A minibinder at the strand edge of a Flavobacteriaceae monooxygenase

The surface this binder covers is the edge of a β-sheet and the helices beside it, on an antibiotic biosynthesis monooxygenase from Flavobacteriaceae. It offers backbone groups for hydrogen bonding, aliphatic and aromatic side chains, and a scattering of charges. The binder is a 91-residue miniprotein. Every structure and outcome described here is computed, and none rests on a measurement.

The target sequence is: MIRIIYNWKVAPEKKDRFVQTWKSTTNRIHEEVTGARGSFMLQNEGNPEQIKTIARWDTLSDWEKFWQDSKTSQMQSMHELGERISVEIFREIDDFTK

The starting binder sequence is: MVKVKVEILEIEGDVVKVRLTVDGKEYKAIYGISKKGKLYLESIDLAFIRAHPKINNLENFSKLIKKLLKEVLKAKREGKTSGVKFEVLLN

This is the structural model for those sequences.
Amino acid sequence: MIRIIYNWKVAPEKKDRFVQTWKSTTNRIHEEVTGARGSFMLQNEGNPEQIKTIARWDTLSDWEKFWQDSKTSQMQSMHELGERISVEIFREIDDFTK
Amino acid sequence: MVKVKVEILEIEGDVVKVRLTVDGKEYKAIYGISKKGKLYLESIDLAFIRAHPKINNLENFSKLIKKLLKEVLKAKREGKTSGVKFEVLLN
């Protein structure tokens, strides 16, 4: 499993729409893109404009195809509400959450 | 500190193509300009993500994007669409 961390800057007045758009975008990607397994969102408690979205993917190759096929109109509406600053790739070692 | 050389390869409408040079290796990135005039990362070479995890983070790239936007706006005022070079120091 692969975790992709998208780092965002989101103005407070845009947050509610960003969250709603992120939910619909994530659902569409999960339903339509091979290997996409959803996402969750974190907000920095000490700096609320800092948002991380953390996507789960079956393989790096599945995400690379999505990323390169990023005529990524599927994420375009999020770019109108938040600024994507960077993208990081992690291999999931384990998920011990309940 | 890591020195990142940035060259604006092309400004076309709301698309900014850049070259990042780190430790003598070159990477391409594409930034978009939002309707509100903010830069966002549209794409970046996977090789950069793999090679430079220590600088590829929100804090460092916020610094890079801030300076890139200033240089893009300056280039537009001067009628330049390419050839702008600058450096940033990242942690």

In the starting model, the binder's fourth strand lies against the target strand at Arg84. Its first helix sets Leu46 against target Trp63, Glu64 and Trp67, with Arg50 forming a salt bridge to that glutamate. Binder Asn56 hydrogen-bonds to the backbone of target Val87, and the second helix covers target Ile85. Each trial alters the working design, meaning the best variant so far, and is compared with it.

Trial 1 makes the substitution I65W in the binder's second helix, where Ile65 rests on target Ile85. With this change, the binder is predicted to bind worse. The variant has no reliable placement on the target, perhaps because an indole is too bulky for the space the isoleucine fills.

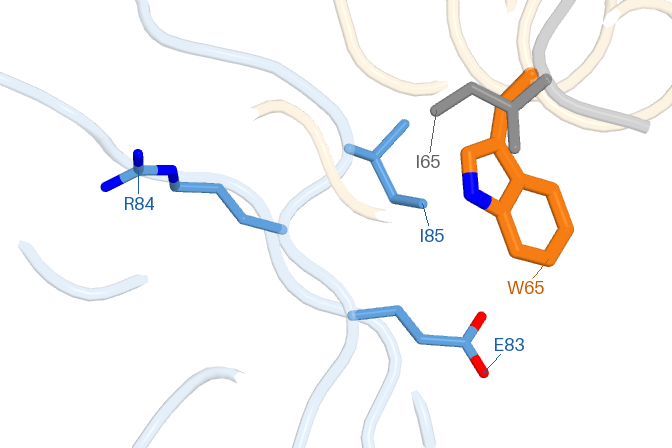
I65W beside target Glu83, Arg84 and Ile85, with the old side chain gray, the new one orange and the target's residues blue. Dashes in these pictures mark polar contacts in a single prediction; the text counts only contacts that most of the models share.

Trial 2 makes L41A in the fourth strand. Binder Leu41 hydrogen-bonds through its backbone to target Arg84 and lies against Ile85 and Ser86. The computed verdict is that the change destabilizes binding. No clear bound arrangement emerges. Alanine has the same backbone groups, so the likely loss is the nonpolar bulk covering the target strand.

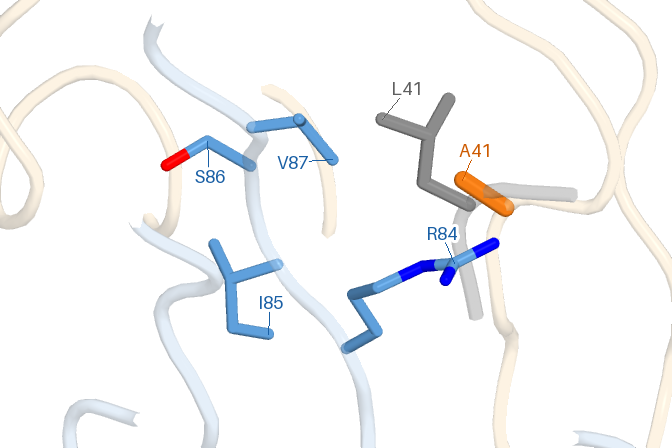
L41A, laid onto the earlier design's pose, with target Arg84, Ile85, Ser86 and Val87.

Trial 3 makes S62L in the second helix, where the serine only grazes target Ile85. The expectation is that this weakens binding. The new contacts are uncertain, but a branched hydrocarbon may fit poorly at this margin of the interface.

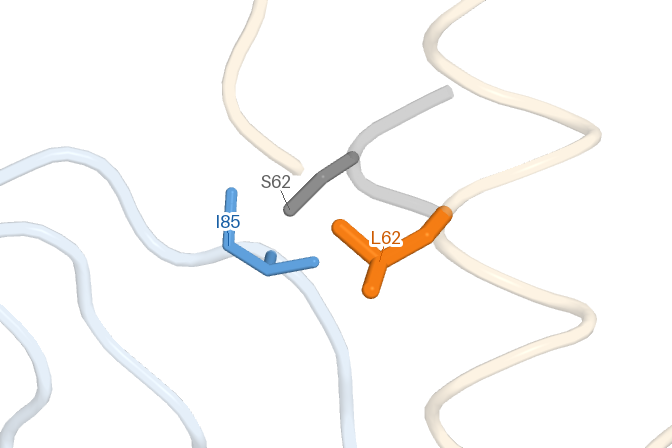
S62L beside target Ile85.

Trial 4 makes L41I/E42I in the fourth strand. Both original residues make backbone hydrogen bonds to target Arg84, and the leucine also touches Ile85 and Ser86. Set against the working design, the variant binds more weakly in the prediction. Its position on the target is unresolved. Isoleucine generally suits strands, but that preference is not enough here, and neither substitution can be blamed alone.

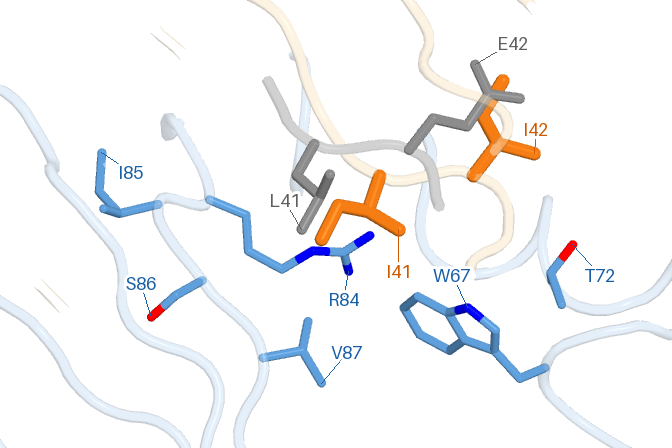
L41I/E42I with target Trp67, Thr72 and Arg84 through Val87.

Trial 5 makes Y40L on the same strand. Binder Tyr40 hydrogen-bonds to target Gln76 and leans on His79. There is reason to expect weaker binding from this substitution. The model gives no dependable contacts for the leucine, which lacks both the hydroxyl and the flat ring that probably suit those polar partners.

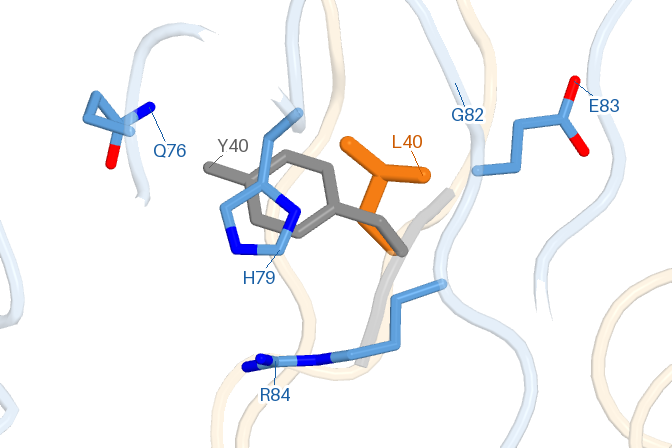
Y40L, laid onto the earlier design's pose, near target Gln76, His79 and Glu83.

Trial 6 makes K35R/I49N. Binder Lys35, in a loop, touches target Glu80, while Ile49, in the first helix, meets target Ile89. The variant is predicted to associate less readily than the working design. Its docking is uncertain. Putting an amide in a hydrophobic contact seems the likelier cost, although the two changes are not separated. The starting sequence remains the working design.

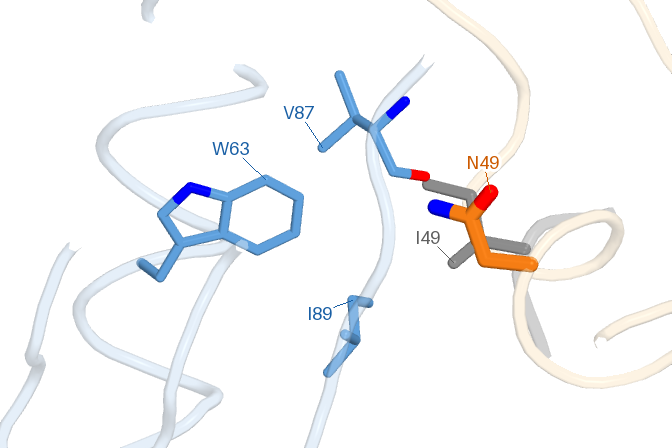
I49N, laid onto the earlier design's pose, with target Trp63, Val87 and Ile89.

Trial 7 makes L58Y in the second helix, where Leu58 contacts target Asn7 and Gln50. With tyrosine there, the binder is predicted to bind far better. Tyr58 keeps both partners and also reaches target Lys9 and Ile85. A broad ring with a polar tip plausibly suits this mixture of amides and aliphatic chains. Elsewhere, binder Glu42 gains a hydrogen bond to the backbone of target Lys71, binder Ser43 meets target Trp67, and binder Lys38 loses its salt bridge to target Glu83. L58Y is carried forward.

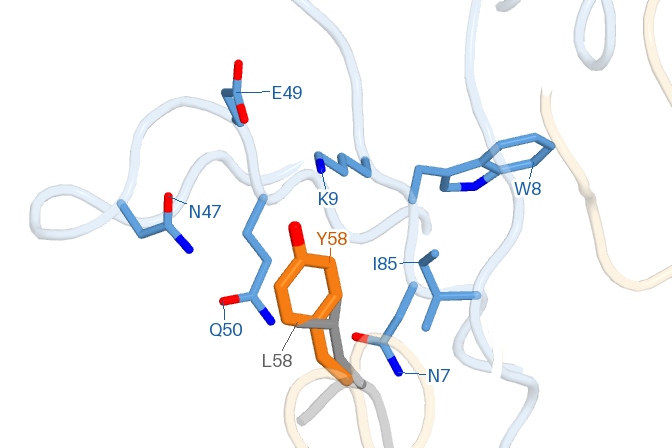
L58Y among target Asn7, Lys9, Gln50 and Ile85.

Trial 8 makes L39R/I44S in the fourth strand, where Leu39 brushes target Glu83 and Ile44 brushes target Trp67. The pair is judged, by computation, strongly destabilizing for binding. No trustworthy complex results, and such slight original contacts do not explain the loss. One or both hydrophobic residues may instead support the binder's own fold.

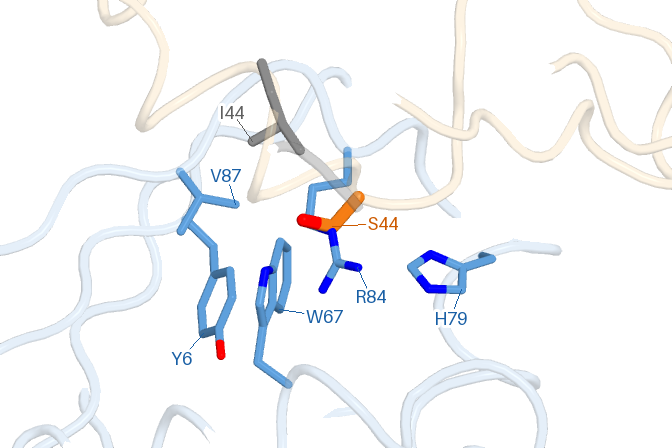
I44S, laid onto the earlier design's pose, near target Trp67, His79 and Arg84.

Trial 9 makes K38S, also in the fourth strand, where the lysine lies against target Glu83. The prediction is that binding stays about the same. Serine still touches that glutamate, while binder Glu42 loses its bond to target Lys71. The positive charge at position 38 seems to add little in this setting, and the working design keeps its lysine.

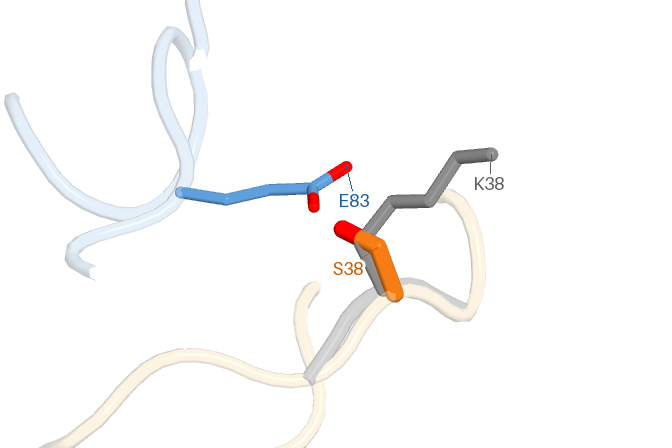
K38S beside target Glu83.

Trial 10 makes L41K/S62N. Binder Leu41 pairs with target Arg84 and covers Ile85 and Ser86, while binder Ser62 skims that isoleucine. Compared with the working design, the variant has far weaker modelled binding. It cannot be placed with confidence. Burying a charge beside paired strands would be costly, though the asparagine may also contribute.

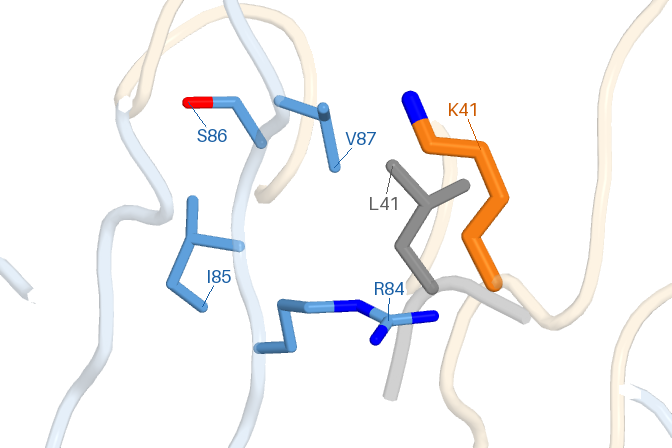
L41K with target Arg84, Ile85, Ser86 and Val87.

Trial 11 makes S34R/Y58M. Ser34, in the binder's third strand, lightly touches target His79 and Glu80, and binder Tyr58 spans target Asn7, Lys9, Gln50 and Ile85. Binding can be expected to become much weaker. Yet Met58 keeps those partners and adds a backbone hydrogen bond to target Ser86, Arg34 meets target Glu80, and binder Lys38 regains its salt bridge. Against this, binder Lys35 loses its packing and backbone bond with target Glu80, and binder Leu41 loses touch with target Ser86. The arginine may disturb the neighboring loop, or flexible methionine may be a poor replacement for a rigid ring.

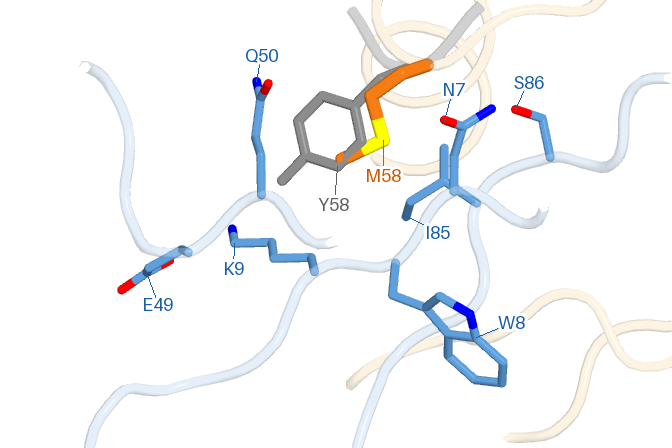
Y58M among target Asn7, Lys9, Gln50, Ile85 and Ser86.

Trial 12 makes S34N/F61Q. Binder Ser34 sits at the fringe of target His79 and Glu80, and Phe61, in the second helix, rests on target Ile85. This variant is computed to associate more readily than the working design. Asn34 hydrogen-bonds to target Glu83 and the backbone of His79, and lies against Glu80. Gln61 touches target Ile85 and Ser86, and binder Lys36 gains a salt bridge to target Glu83. The short amide at position 34 may organize a polar network, but the credit cannot be divided between the substitutions. Both join L58Y in the working design.

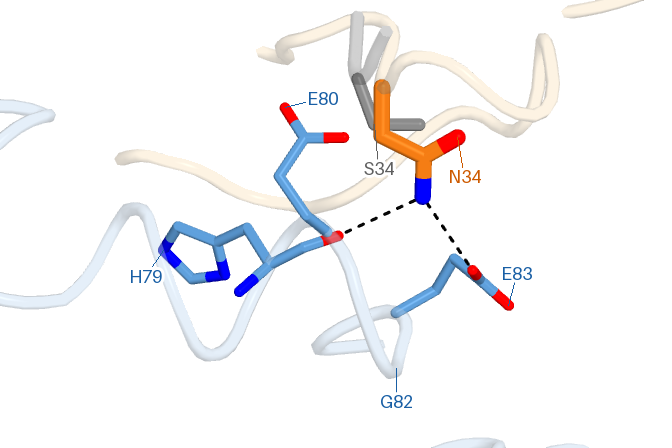
S34N with target His79, Glu80, Gly82 and Glu83.

Trial 13 makes L41Q/E42N. Both binder positions bond through their backbones to target Arg84. Leu41 also covers target Ile85 and Ser86, and Glu42 now touches target Thr72 and hydrogen-bonds to its backbone. If the pair is introduced, predicted binding is worse. The bonds to Arg84 survive, but the other contacts of both positions disappear. Binder Asn34 and Lys36 also lose their bonds to target Glu83, and that lysine lies near the like charge of target Lys14. Backbone pairing apparently cannot make up for the side-chain losses.

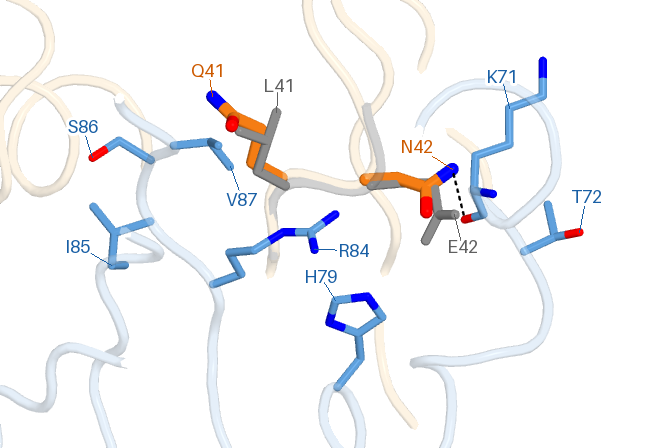
L41Q/E42N near target Thr72, Arg84, Ile85 and Ser86.

Trial 14 makes L41A in the present working design, where the leucine still meets target Arg84, Ile85 and Ser86. The computed verdict is a large destabilization of binding. As in trial 2, no definite complex is found, which suggests that the gains elsewhere do not replace this side chain.

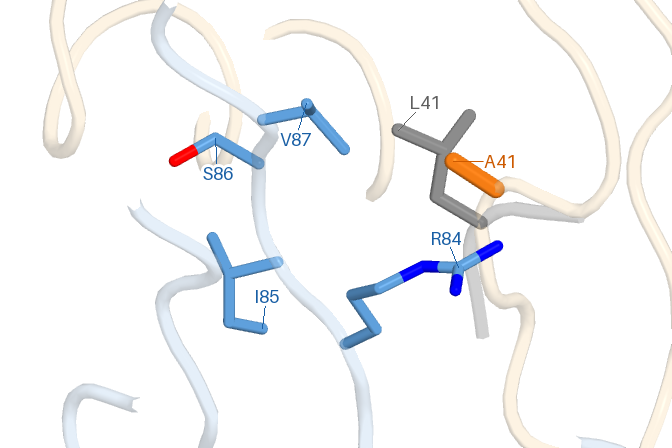
L41A beside target Arg84 through Val87.

Trial 15 makes S62E, replacing the second-helix serine that just reaches target Ile85. The expectation is that binding is essentially unchanged. Glu62 contacts target Lys9 and forms a salt bridge with it, but binder Lys66 now lies close to the same positive charge. That repulsion, or the cost of removing water from the ion pair, may cancel the benefit. Ser62 is retained.

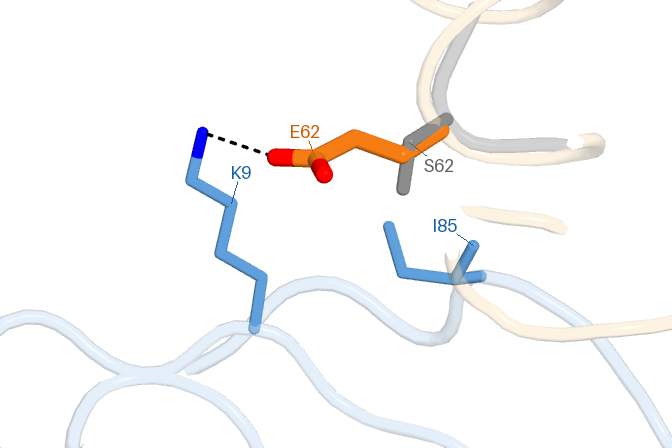
S62E with target Lys9 and Ile85.

Trial 16 makes L41I/I65Y. Both original residues touch target Ile85, and the leucine also meets Arg84 and Ser86. Of the variant and the working design, the variant is predicted to bind more weakly. Ile41 keeps the old contacts and adds target Trp67 and Val87, while Tyr65 stays on Ile85. Binder Ile44 gains packing against target Trp67, and binder Leu46 against target Leu60 and Ile89. However, the links from binder Arg50, Asn56 and Tyr58 to target Glu64, Val87 and Lys9, respectively, are lost. The substitutions may shift the binder, trading useful polar contacts for extra hydrophobic ones.

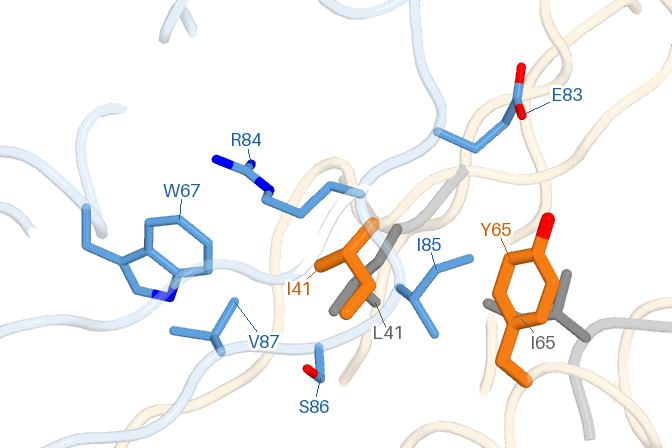
L41I/I65Y with target Trp67 and Glu83 through Val87.

Trial 17 makes L41W, at the leucine that pairs with target Arg84 and lies over Ile85 and Ser86. There is reason to expect far weaker binding. The tryptophan's contacts cannot be assigned reliably, but its large ring probably crowds the junction between the strands.

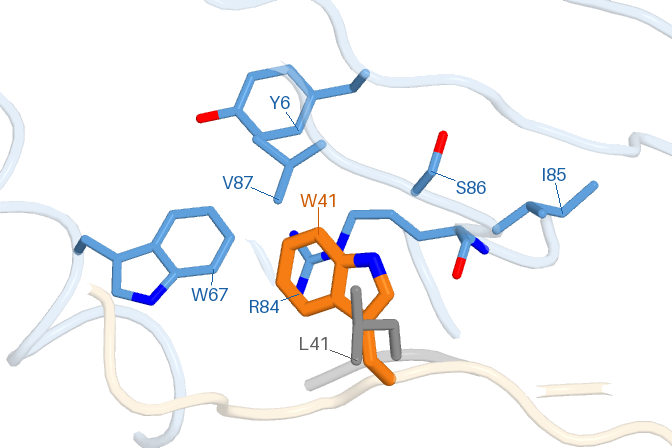
L41W near target Tyr6, Trp67 and Arg84 through Val87.

Trial 18 makes L41S, replacing the same leucine beside target Arg84, Ile85 and Ser86. The variant is predicted to associate far less readily than the working design. Ser41 keeps the backbone bonds and adds its own hydrogen bond to the backbone of Arg84, but no longer touches Ile85 or Ser86. An added polar bond appears to be a poor exchange for nonpolar cover.

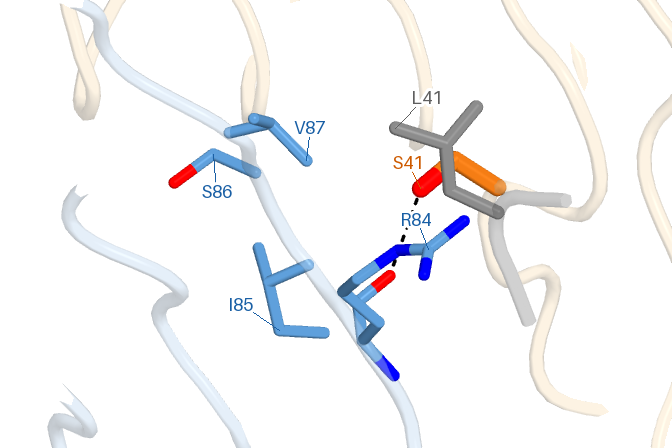
L41S with target Arg84, Ile85, Ser86 and Val87.

The best design of the series is that of trial 12, which carries S34N/L58Y/F61Q. Its interface is modelled with confidence, and it is predicted to bind far better than the start.

Its sequence is: MVKVKVEILEIEGDVVKVRLTVDGKEYKAIYGINKKGKLYLESIDLAFIRAHPKINNYENQSKLIKKLLKEVLKAKREGKTSGVKFEVLLN

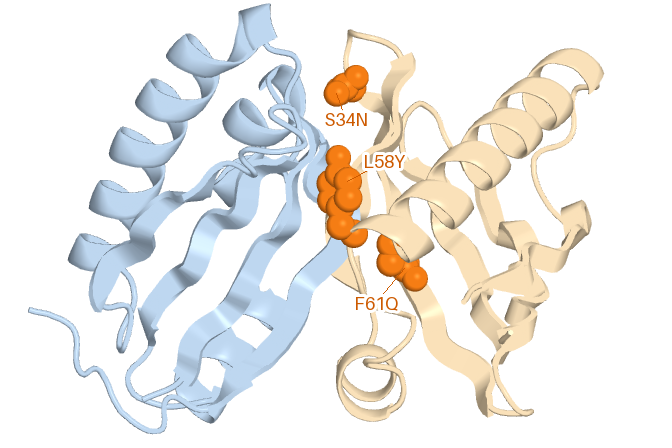
The whole final complex, with the target pale blue, the binder pale orange and the side chains of S34N/L58Y/F61Q as orange spheres.

The predictions favor a binder that pairs a strand with target Arg84 and covers the adjacent Ile85 and Ser86 with a medium-sized aliphatic side chain. Leucine at binder position 41 does this best among the residues tried. Alanine, serine and tryptophan each lower predicted binding, as do the paired substitutions containing lysine, glutamine or isoleucine. At binder position 58 the predictions favor tyrosine, spread across target Asn7, Lys9, Gln50 and Ile85. They also favor keeping binder Tyr40 against target His79 and binder Ile65 against target Ile85.

Around this center, the amides Asn34 and Gln61 are favored as a pair, with binder Asn34 and Lys36 engaging target Glu83. The best model also retains the binder's hydrophobic Leu46 and Ile49 and the polar links from Arg50 and Asn56, though none is tested alone. Serine at binder position 38 and glutamate at 62 are tolerated without predicted gain. The changes to avoid are large aromatics at 65, leucine at 62, and joint polar replacement of Leu39 and Ile44. On this surface, an added contact or salt bridge does not by itself improve predicted binding.